The starting design was a 118-residue nanobody (VHH) modelled against a largely helical face of a DUF5655 domain-containing protein from the Terrabacteria group. All structures and binding changes described here were computed, and none was measured.

Target sequence: MERRDDELERFFARDPLMLPIYRVLEDRILEEIGADVLIRVQETQITFSDRRVFGCASLPIRRKRDWPRHCLMVTFGLAHRVDAPRIAVATEPYPNRWTHHVLVERPDEIDDELMAWMREAHAFALSKGGAGRPSA

Starting binder sequence: QVQLVESGGGLVQPGGSLRLSCAASGFTISDYLMTWVRQAPGKGPEWIAVILKSGRTARTDSTKGRFTISRDNAKNTLYLQMTSLKPEDTALYYCAKYSSGRGWKEYRGPGTQVTVSS

The two are predicted to dock like this:
Amino acid sequence: MERRDDELERFFARDPLMLPIYRVLEDRILEEIGADVLIRVQETQITFSDRRVFGCASLPIRRKRDWPRHCLMVTFGLAHRVDAPRIAVATEPYPNRWTHHVLVERPDEIDDELMAWMREAHAFALSKGGAGRPSA
Amino acid sequence: QVQLVESGGGLVQPGGSLRLSCAASGFTISDYLMTWVRQAPGKGPEWIAVILKSGRTARTDSTKGRFTISRDNAKNTLYLQMTSLKPEDTALYYCAKYSSGRGWKEYRGPGTQVTVSS
Repeated sequence: MERRDDELERFFARDPLMLPIYRVLEDRILEEIGADVLIRVQETQITFSDRRVFGCASLPIRRKRDWPRHCLMVTFGLAHRVDAPRIAVATEPYPNRWTHHVLVERPDEIDDELMAWMREAHAFALSKGGAGRPSA
Repeated sequence: QVQLVESGGGLVQPGGSLRLSCAASGFTISDYLMTWVRQAPGKGPEWIAVILKSGRTARTDSTKGRFTISRDNAKNTLYLQMTSLKPEDTALYYCAKYSSGRGWKEYRGPGTQVTVSS
């Protein structure tokens, strides 16, 4: 717990306003998807896994012109494309695997819709077999 | 019991300055991430400044460097120094504390009103 807090402060040093938003996401994942979800703080992303990575959070490195200056990028993989306004980018890096990116600017945008996508991504990752993980 | 009480708001003319205070009790502020949030009528909340446990701070671009977050650990009090105030800064200002570890929760005070008007 103290080690995780230090890792998070380092990760969010370049955009500390996103840390409280990330904590809302982290807590909802642990509460609603699984207390045993493994969270790893890496150099450019924070990954969520249950045997397999099903999603991640990051600070955008390359921004599109119209993206908010301060946002948390939440990434998840599904077997299908989601056509919703808040999906900032959807790509198909592998057949039948769609990577989605949602940009979050406020804690209240960690909502039931986003969590439903994260739950579906968790189920998809478990059903997939193999060692792949979502791209950042 | 966690409590946060903001003070120092009021009516001020454009170009003026205010220092907001957030007195904390029931926890040690240097052990937690703390924020200042403002909410103008008809708008959603805006996180304007943060101070990390380490003491590192950041602030939103929207205030153009006019607002500075700080804390006094001996007084267990968070501050927001506001300068060059503009009518657009009129809002209710709150401080917020966030729990750490498992069991995320946000604690906010009732806020202090800042009104910038000629």

Residues are numbered sequentially along each chain, not by an antibody scheme. The binder's Leu33 in CDR1 and Val50, Leu52 and Ala58 in CDR2 covered a nonpolar patch formed by target Pro16, Leu17, Leu19 and Pro20. On one side, binder Lys53 and Ser54 hydrogen-bonded to target Glu9, with Lys53 also pairing with target Asp5. On the other, CDR3 residues Gly103 and Trp104 made backbone hydrogen bonds to target Asp27, and Trp104 lay along target Pro20, Arg23 and Val24. Framework residues Trp47 and Asp61 met target Pro107 and Arg69, respectively.

## Mutant 1: E106G

When E106G was applied to the starting design, binding was predicted to strengthen. Neither glutamate nor glycine at this CDR3 position held a steady contact with the target. Elsewhere, binder Tyr98 settled against target Arg23 and gained a hydrogen bond to Asp27, while binder Trp104 lost its contacts with Pro20 and Arg23 and its backbone hydrogen bond to Asp27. Glycine may have acted indirectly by letting the loop rearrange. The mutation was carried forward.

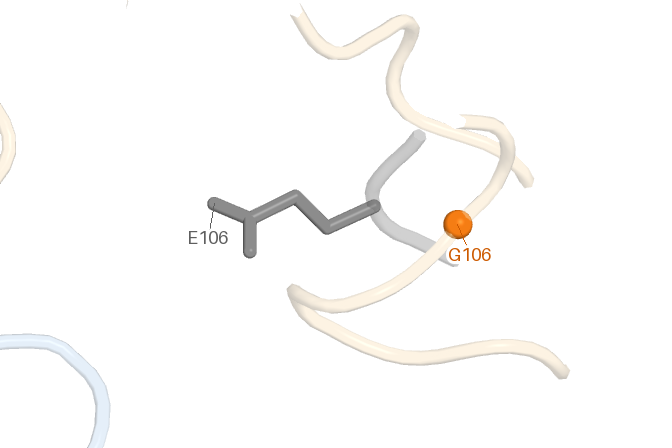
The E106G site, with the old side chain in gray and the new residue in orange; target residues, blue in close-ups, are too distant to appear here. Dashes in these pictures mark polar contacts in a single prediction; a bond that most other predictions lack is treated as absent in the text.

## Mutant 2: L52F

The L52F substitution greatly reduced predicted affinity relative to the best design so far and was not kept. In CDR2, Leu52 had rested on target Glu9 and Pro16, and phenylalanine reached Leu19 as well. Although binder Trp104 regained target Pro20, binder Val50 lost Pro16, and Lys53 and Ser54 lost their backbone hydrogen bonds to Glu9. In this setting, the larger ring apparently fitted at the expense of its neighbours.

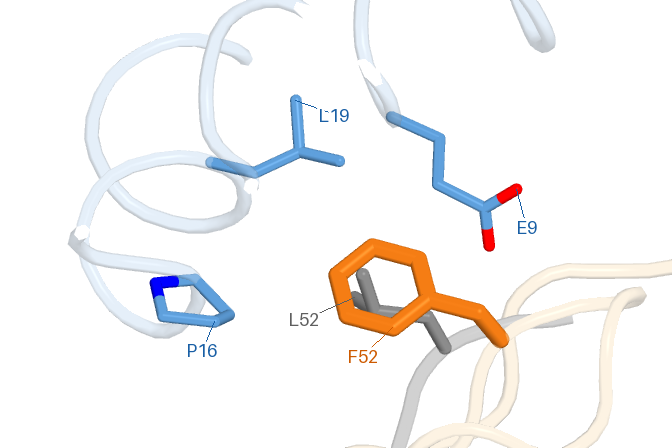
L52F with target Glu9, Pro16 and Leu19.

## Mutant 3: Y98L

With Y98L installed, the design was modelled as an inferior binder, so Tyr98 stayed. This CDR3 tyrosine had lain against target Arg23 and hydrogen-bonded to Asp27, whereas leucine contacted Pro20 instead. Leucine has no hydroxyl to offer a carboxylate, which probably contributed to the decline. A new salt bridge between binder Lys53 and target Asp6 did not compensate.

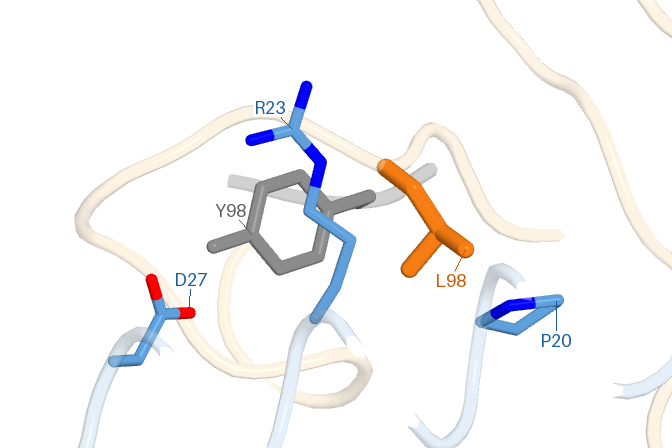
Y98L with target Pro20, Arg23 and Asp27.

## Mutant 4: V50I

Placed in the best design so far, V50I appeared strongly unfavorable to predicted binding and was dropped. Val50 in CDR2 had covered target Pro16 and Leu17. Isoleucine covered Leu17 and Pro20, and binder Leu52 also lost contact with Pro16. Although the mutation added only a methylene group, that seemed enough to shift CDR2 away from this proline.

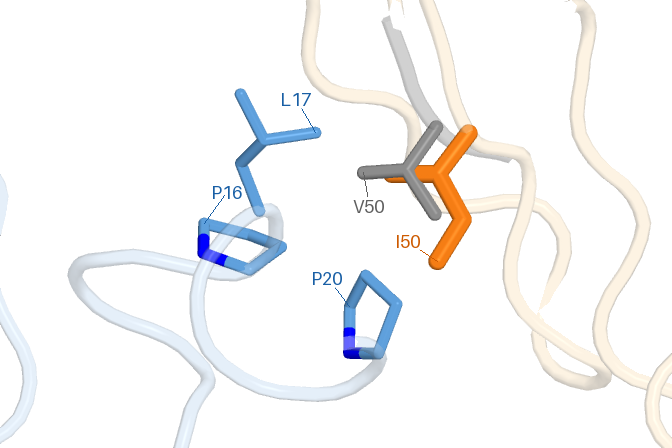
V50I with target Pro16, Leu17 and Pro20.

## Mutant 5: L33V

Computed affinity following L33V turned out far lower, and leucine was retained. Leu33 in CDR1 had made nonpolar contacts with target Leu19 and Pro20. The mutant could not be placed reliably on the target, so its contacts were unknown. A shorter side chain that branches close to the backbone may have been unable to reach the same patch.

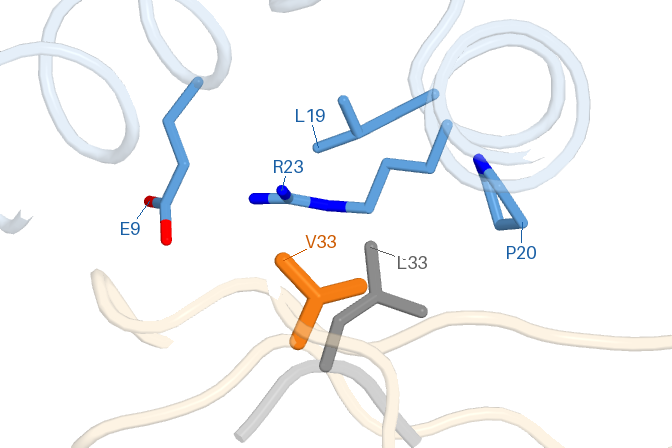
L33V with target Glu9, Leu19, Pro20 and Arg23.

## Mutant 6: L52N

L52N rendered the binder far less potent in the prediction and was discarded. Leu52 had bridged target Glu9 and Pro16, but no dependable binding geometry emerged with asparagine. The two side chains are similar in size, which suggested that a polar amide was poorly suited to lying against the proline ring.

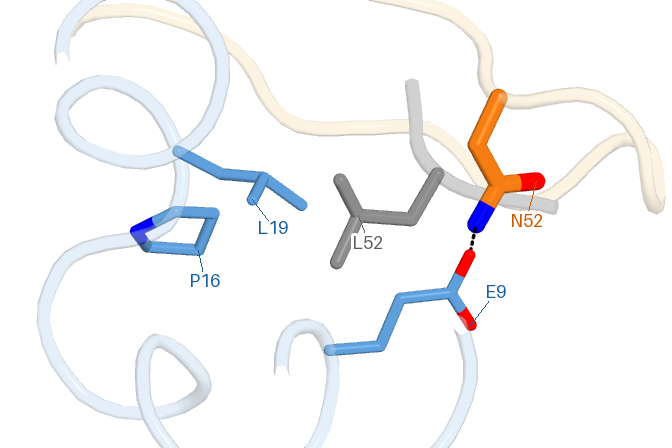
L52N with target Glu9, Pro16 and Leu19.

## Mutant 7: Y98S

When Y98S was applied, the modelled interaction weakened, and the best design so far was unchanged. Serine only grazed target Pro20 and Arg23, in place of tyrosine's firm contact with Arg23 and hydrogen bond to Asp27. A hydroxyl alone thus seemed insufficient without the ring that carried it across to the target.

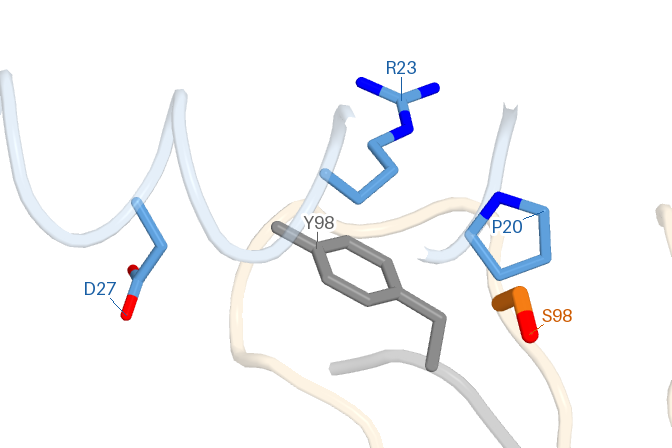
Y98S with target Pro20, Arg23 and Asp27.

## Mutant 8: A58L

The A58L substitution sharply reduced predicted affinity and was rejected. Ala58 in CDR2 had sat directly against target Pro16, and the leucine mutant yielded no trustworthy arrangement of the complex. Since even alanine reached the target here, there was probably too little room for leucine.

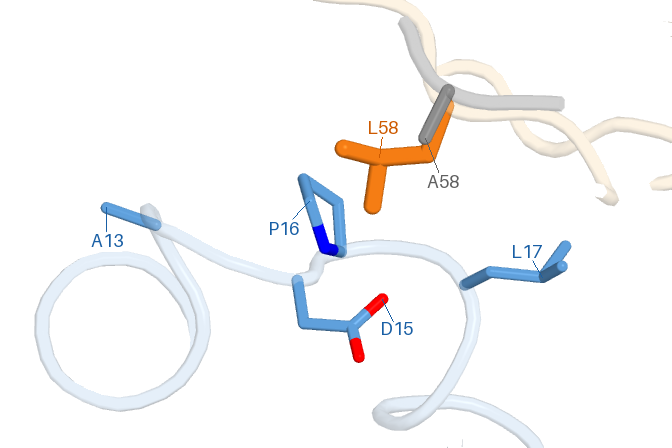
A58L laid onto the earlier design's pose, with target Ala13, Asp15, Pro16 and Leu17.

## Mutant 9: G103T

With G103T installed, the nanobody was predicted to be a much poorer binder, so glycine remained. In the best design so far, Gly103 in CDR3 only brushed target Val24 and Asp27, and the mutant's position on the target was uncertain. Such light contacts did not explain so large a loss. The loop may have needed a backbone shape that glycine adopts more easily than threonine.

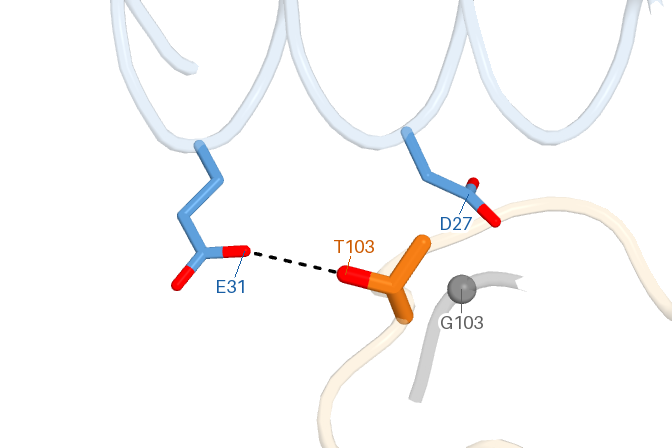
G103T with target Asp27 and Glu31.

## Mutant 10: R56G

R56G appeared highly unfavorable to computed binding and was not adopted. Arg56 in CDR2 had leaned on target Pro16 in the best design so far, and with glycine no reliable binding mode was found. The arginine had formed no salt bridge with the target, so lost surface contact or a looser loop was a plausible cause.

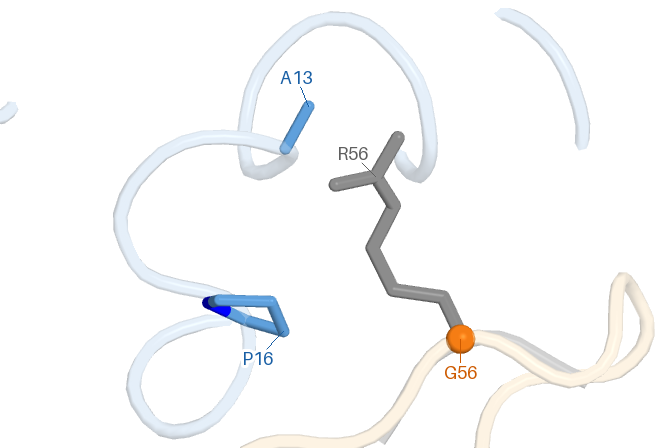
R56G with target Ala13 and Pro16.

## Mutant 11: G101L

Predicted affinity following G101L turned out lower, and the mutation was set aside. Gly101 in CDR3 had made only marginal contact with target Asp27, whereas leucine reached Val24 and Pro107. Binder Lys53 also gained contacts with target Asp6 and Glu9. However, binder Ser54 lost its hydrogen bonds to Glu9, and Tyr98 lost its bond to Asp27. The added nonpolar contact seemingly did not repay these polar losses.

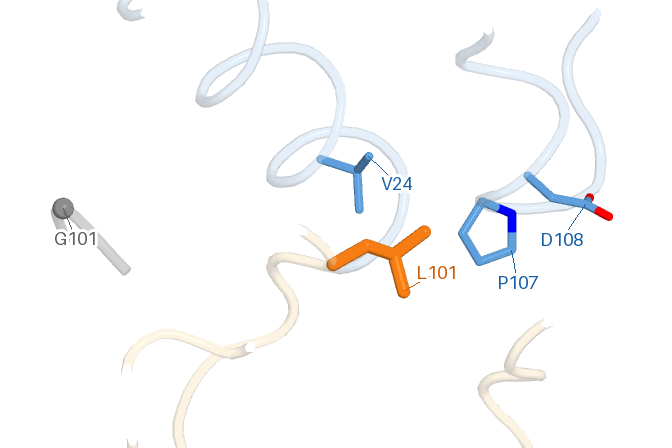
G101L with target Val24, Pro107 and Asp108, the old binder laid onto the new pose.

## Mutant 12: G103N

G103N made the modelled binder less potent and was not kept. Glycine had lightly touched target Val24 and Asp27, and asparagine skimmed only Asp27. Binder Tyr98 gained contact with target Pro20 but lost its hydrogen bond to Asp27, while binder Lys53 picked up Asp6 and further contact with Glu9. Together with G103T, this suggested that a side chain at position 103 disturbed the way CDR3 met the target.

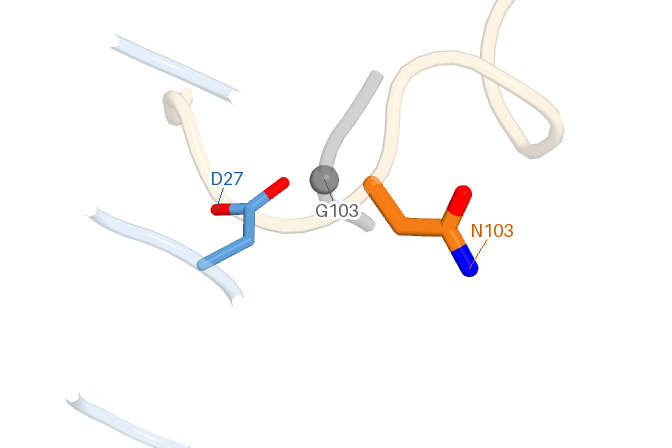
G103N with target Asp27, the old binder laid onto the new pose.

## Mutant 13: A58G

When A58G was applied, binding was predicted to strengthen greatly. Alanine had pressed on target Pro16, while glycine made only glancing contact with Pro16 and Leu17. The gains lay elsewhere: binder Lys53 formed a salt bridge with target Asp6 and settled against Glu9, and binder Trp104 hydrogen-bonded to the backbone of Pro20. Binder Ser54 lost a hydrogen bond to Glu9. Removing the methyl group may have relieved crowding and let the binder seat better, consistent with the result for A58L. A58G joined E106G in the best design so far.

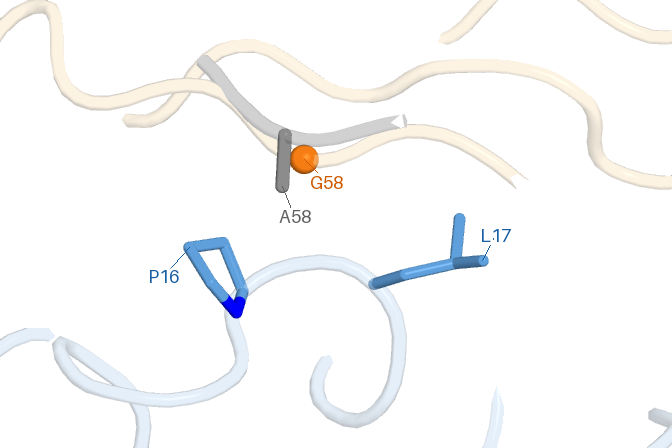
A58G with target Pro16 and Leu17.

## Mutant 14: L52F

The L52F substitution, now made alongside Gly58, enhanced predicted affinity and was carried forward. Phenylalanine kept leucine's contacts with target Glu9 and Pro16 and added Phe12 and Leu19, both suitable partners for an aromatic ring. Binder Ser54 regained its hydrogen bond to Glu9. Binder Lys53 switched its salt bridge from target Asp6 to Asp5 and no longer rested on Glu9, but this time the backbone hydrogen bonds to Glu9 survived. Only position 58 distinguished this mutant from the earlier L52F mutant, so the benefit depended on Gly58, perhaps because it allowed CDR2 to sit in a way that accommodated the ring.

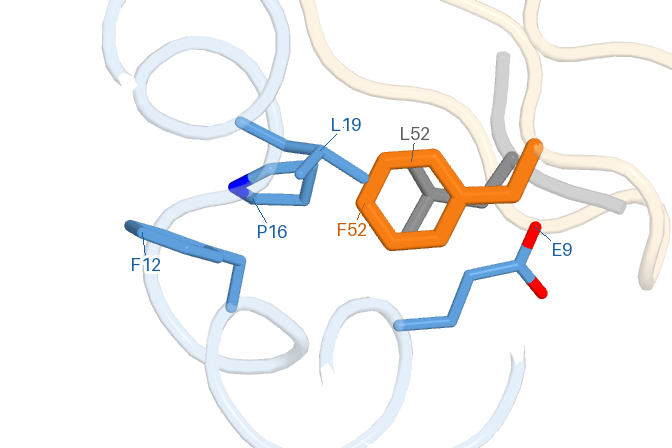
L52F with target Glu9, Phe12, Pro16 and Leu19.

## Mutant 15: G58R

With G58R installed, the design was computed to be a far inferior binder, and Gly58 was retained. Glycine had just reached target Pro16, while the arginine mutant could not be positioned with any certainty. As with leucine, bulk was the likely problem, possibly compounded by a charge next to the nonpolar patch.

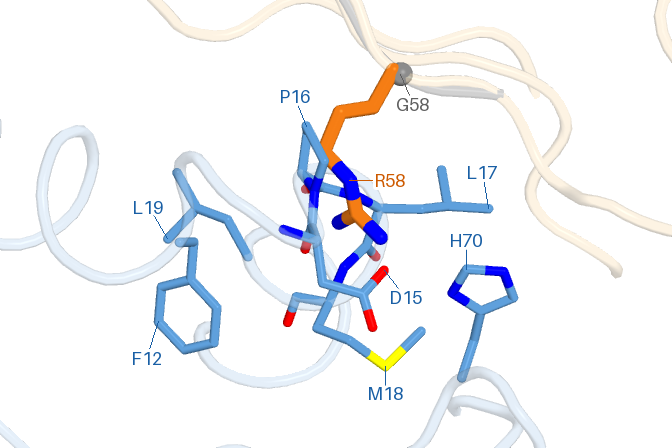
G58R laid onto the earlier design's pose, with target residues including Phe12, Asp15, Pro16, Leu17 and His70.

## Mutant 16: Y98W

Placed in the best design so far, Y98W appeared very unfavorable to predicted binding and was dropped. Tyr98 had lain against target Arg23 and Asp27 and hydrogen-bonded to the latter. Tryptophan contacted Pro20 and Arg23 but gave up Asp27. Binder Thr35, Phe52 and Lys53 also lost their respective interactions with target Pro20, Phe12 and Asp5, the last a salt bridge. The bulkier ring may therefore have shifted the binder as a whole.

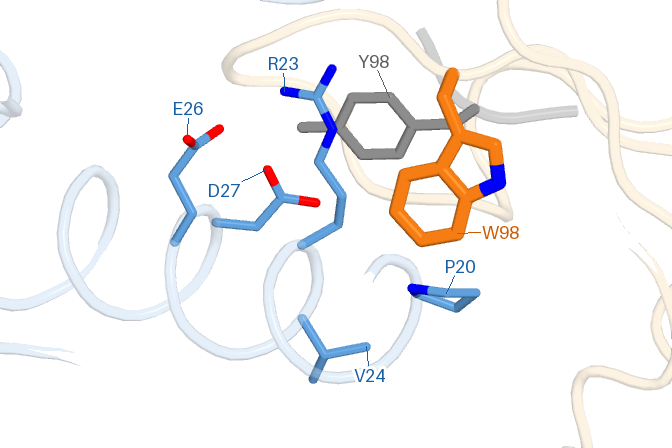
Y98W with target Pro20, Arg23, Val24, Glu26 and Asp27.

## Final design and target preferences

The best design overall combined E106G, A58G and L52F. It was predicted to bind far better than the starting design, and its interface was modelled with confidence.

Final binder sequence: QVQLVESGGGLVQPGGSLRLSCAASGFTISDYLMTWVRQAPGKGPEWIAVIFKSGRTGRTDSTKGRFTISRDNAKNTLYLQMTSLKPEDTALYYCAKYSSGRGWKGYRGPGTQVTVSS

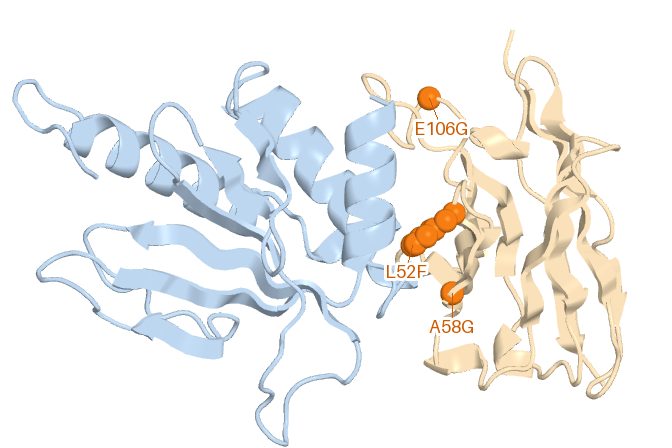
The whole final complex, with the target in pale blue, the binder in pale orange and the side chains that differ from the start as orange spheres.

The predictions favored a closely fitted nonpolar surface over target Pro16, Leu17, Leu19 and Pro20, supplied by binder Leu33, Val50 and a hydrophobic residue at position 52, with Arg56 alongside. Position 58 did best with no side chain. With glycine there, phenylalanine at 52 reached target Phe12 and outperformed leucine, whereas with alanine the preference was reversed.

At the acidic flanks of this patch, the favored designs kept binder Lys53 and Ser54 against target Glu9 and nearby carboxylates, and a tyrosine at binder position 98 to lie on Arg23 and hydrogen-bond to Asp27. Glycine was preferred to the alternatives tried at CDR3 positions 101, 103 and 106.

The predictions argued against bulk at 58, a polar side chain at 52, removal of Arg56, replacement of Tyr98, and even the conservative changes tried at 33 and 50. They also disfavored new nonpolar contacts that came at the cost of the backbone hydrogen bonds to target Glu9 or the tyrosine's hydrogen bond to target Asp27.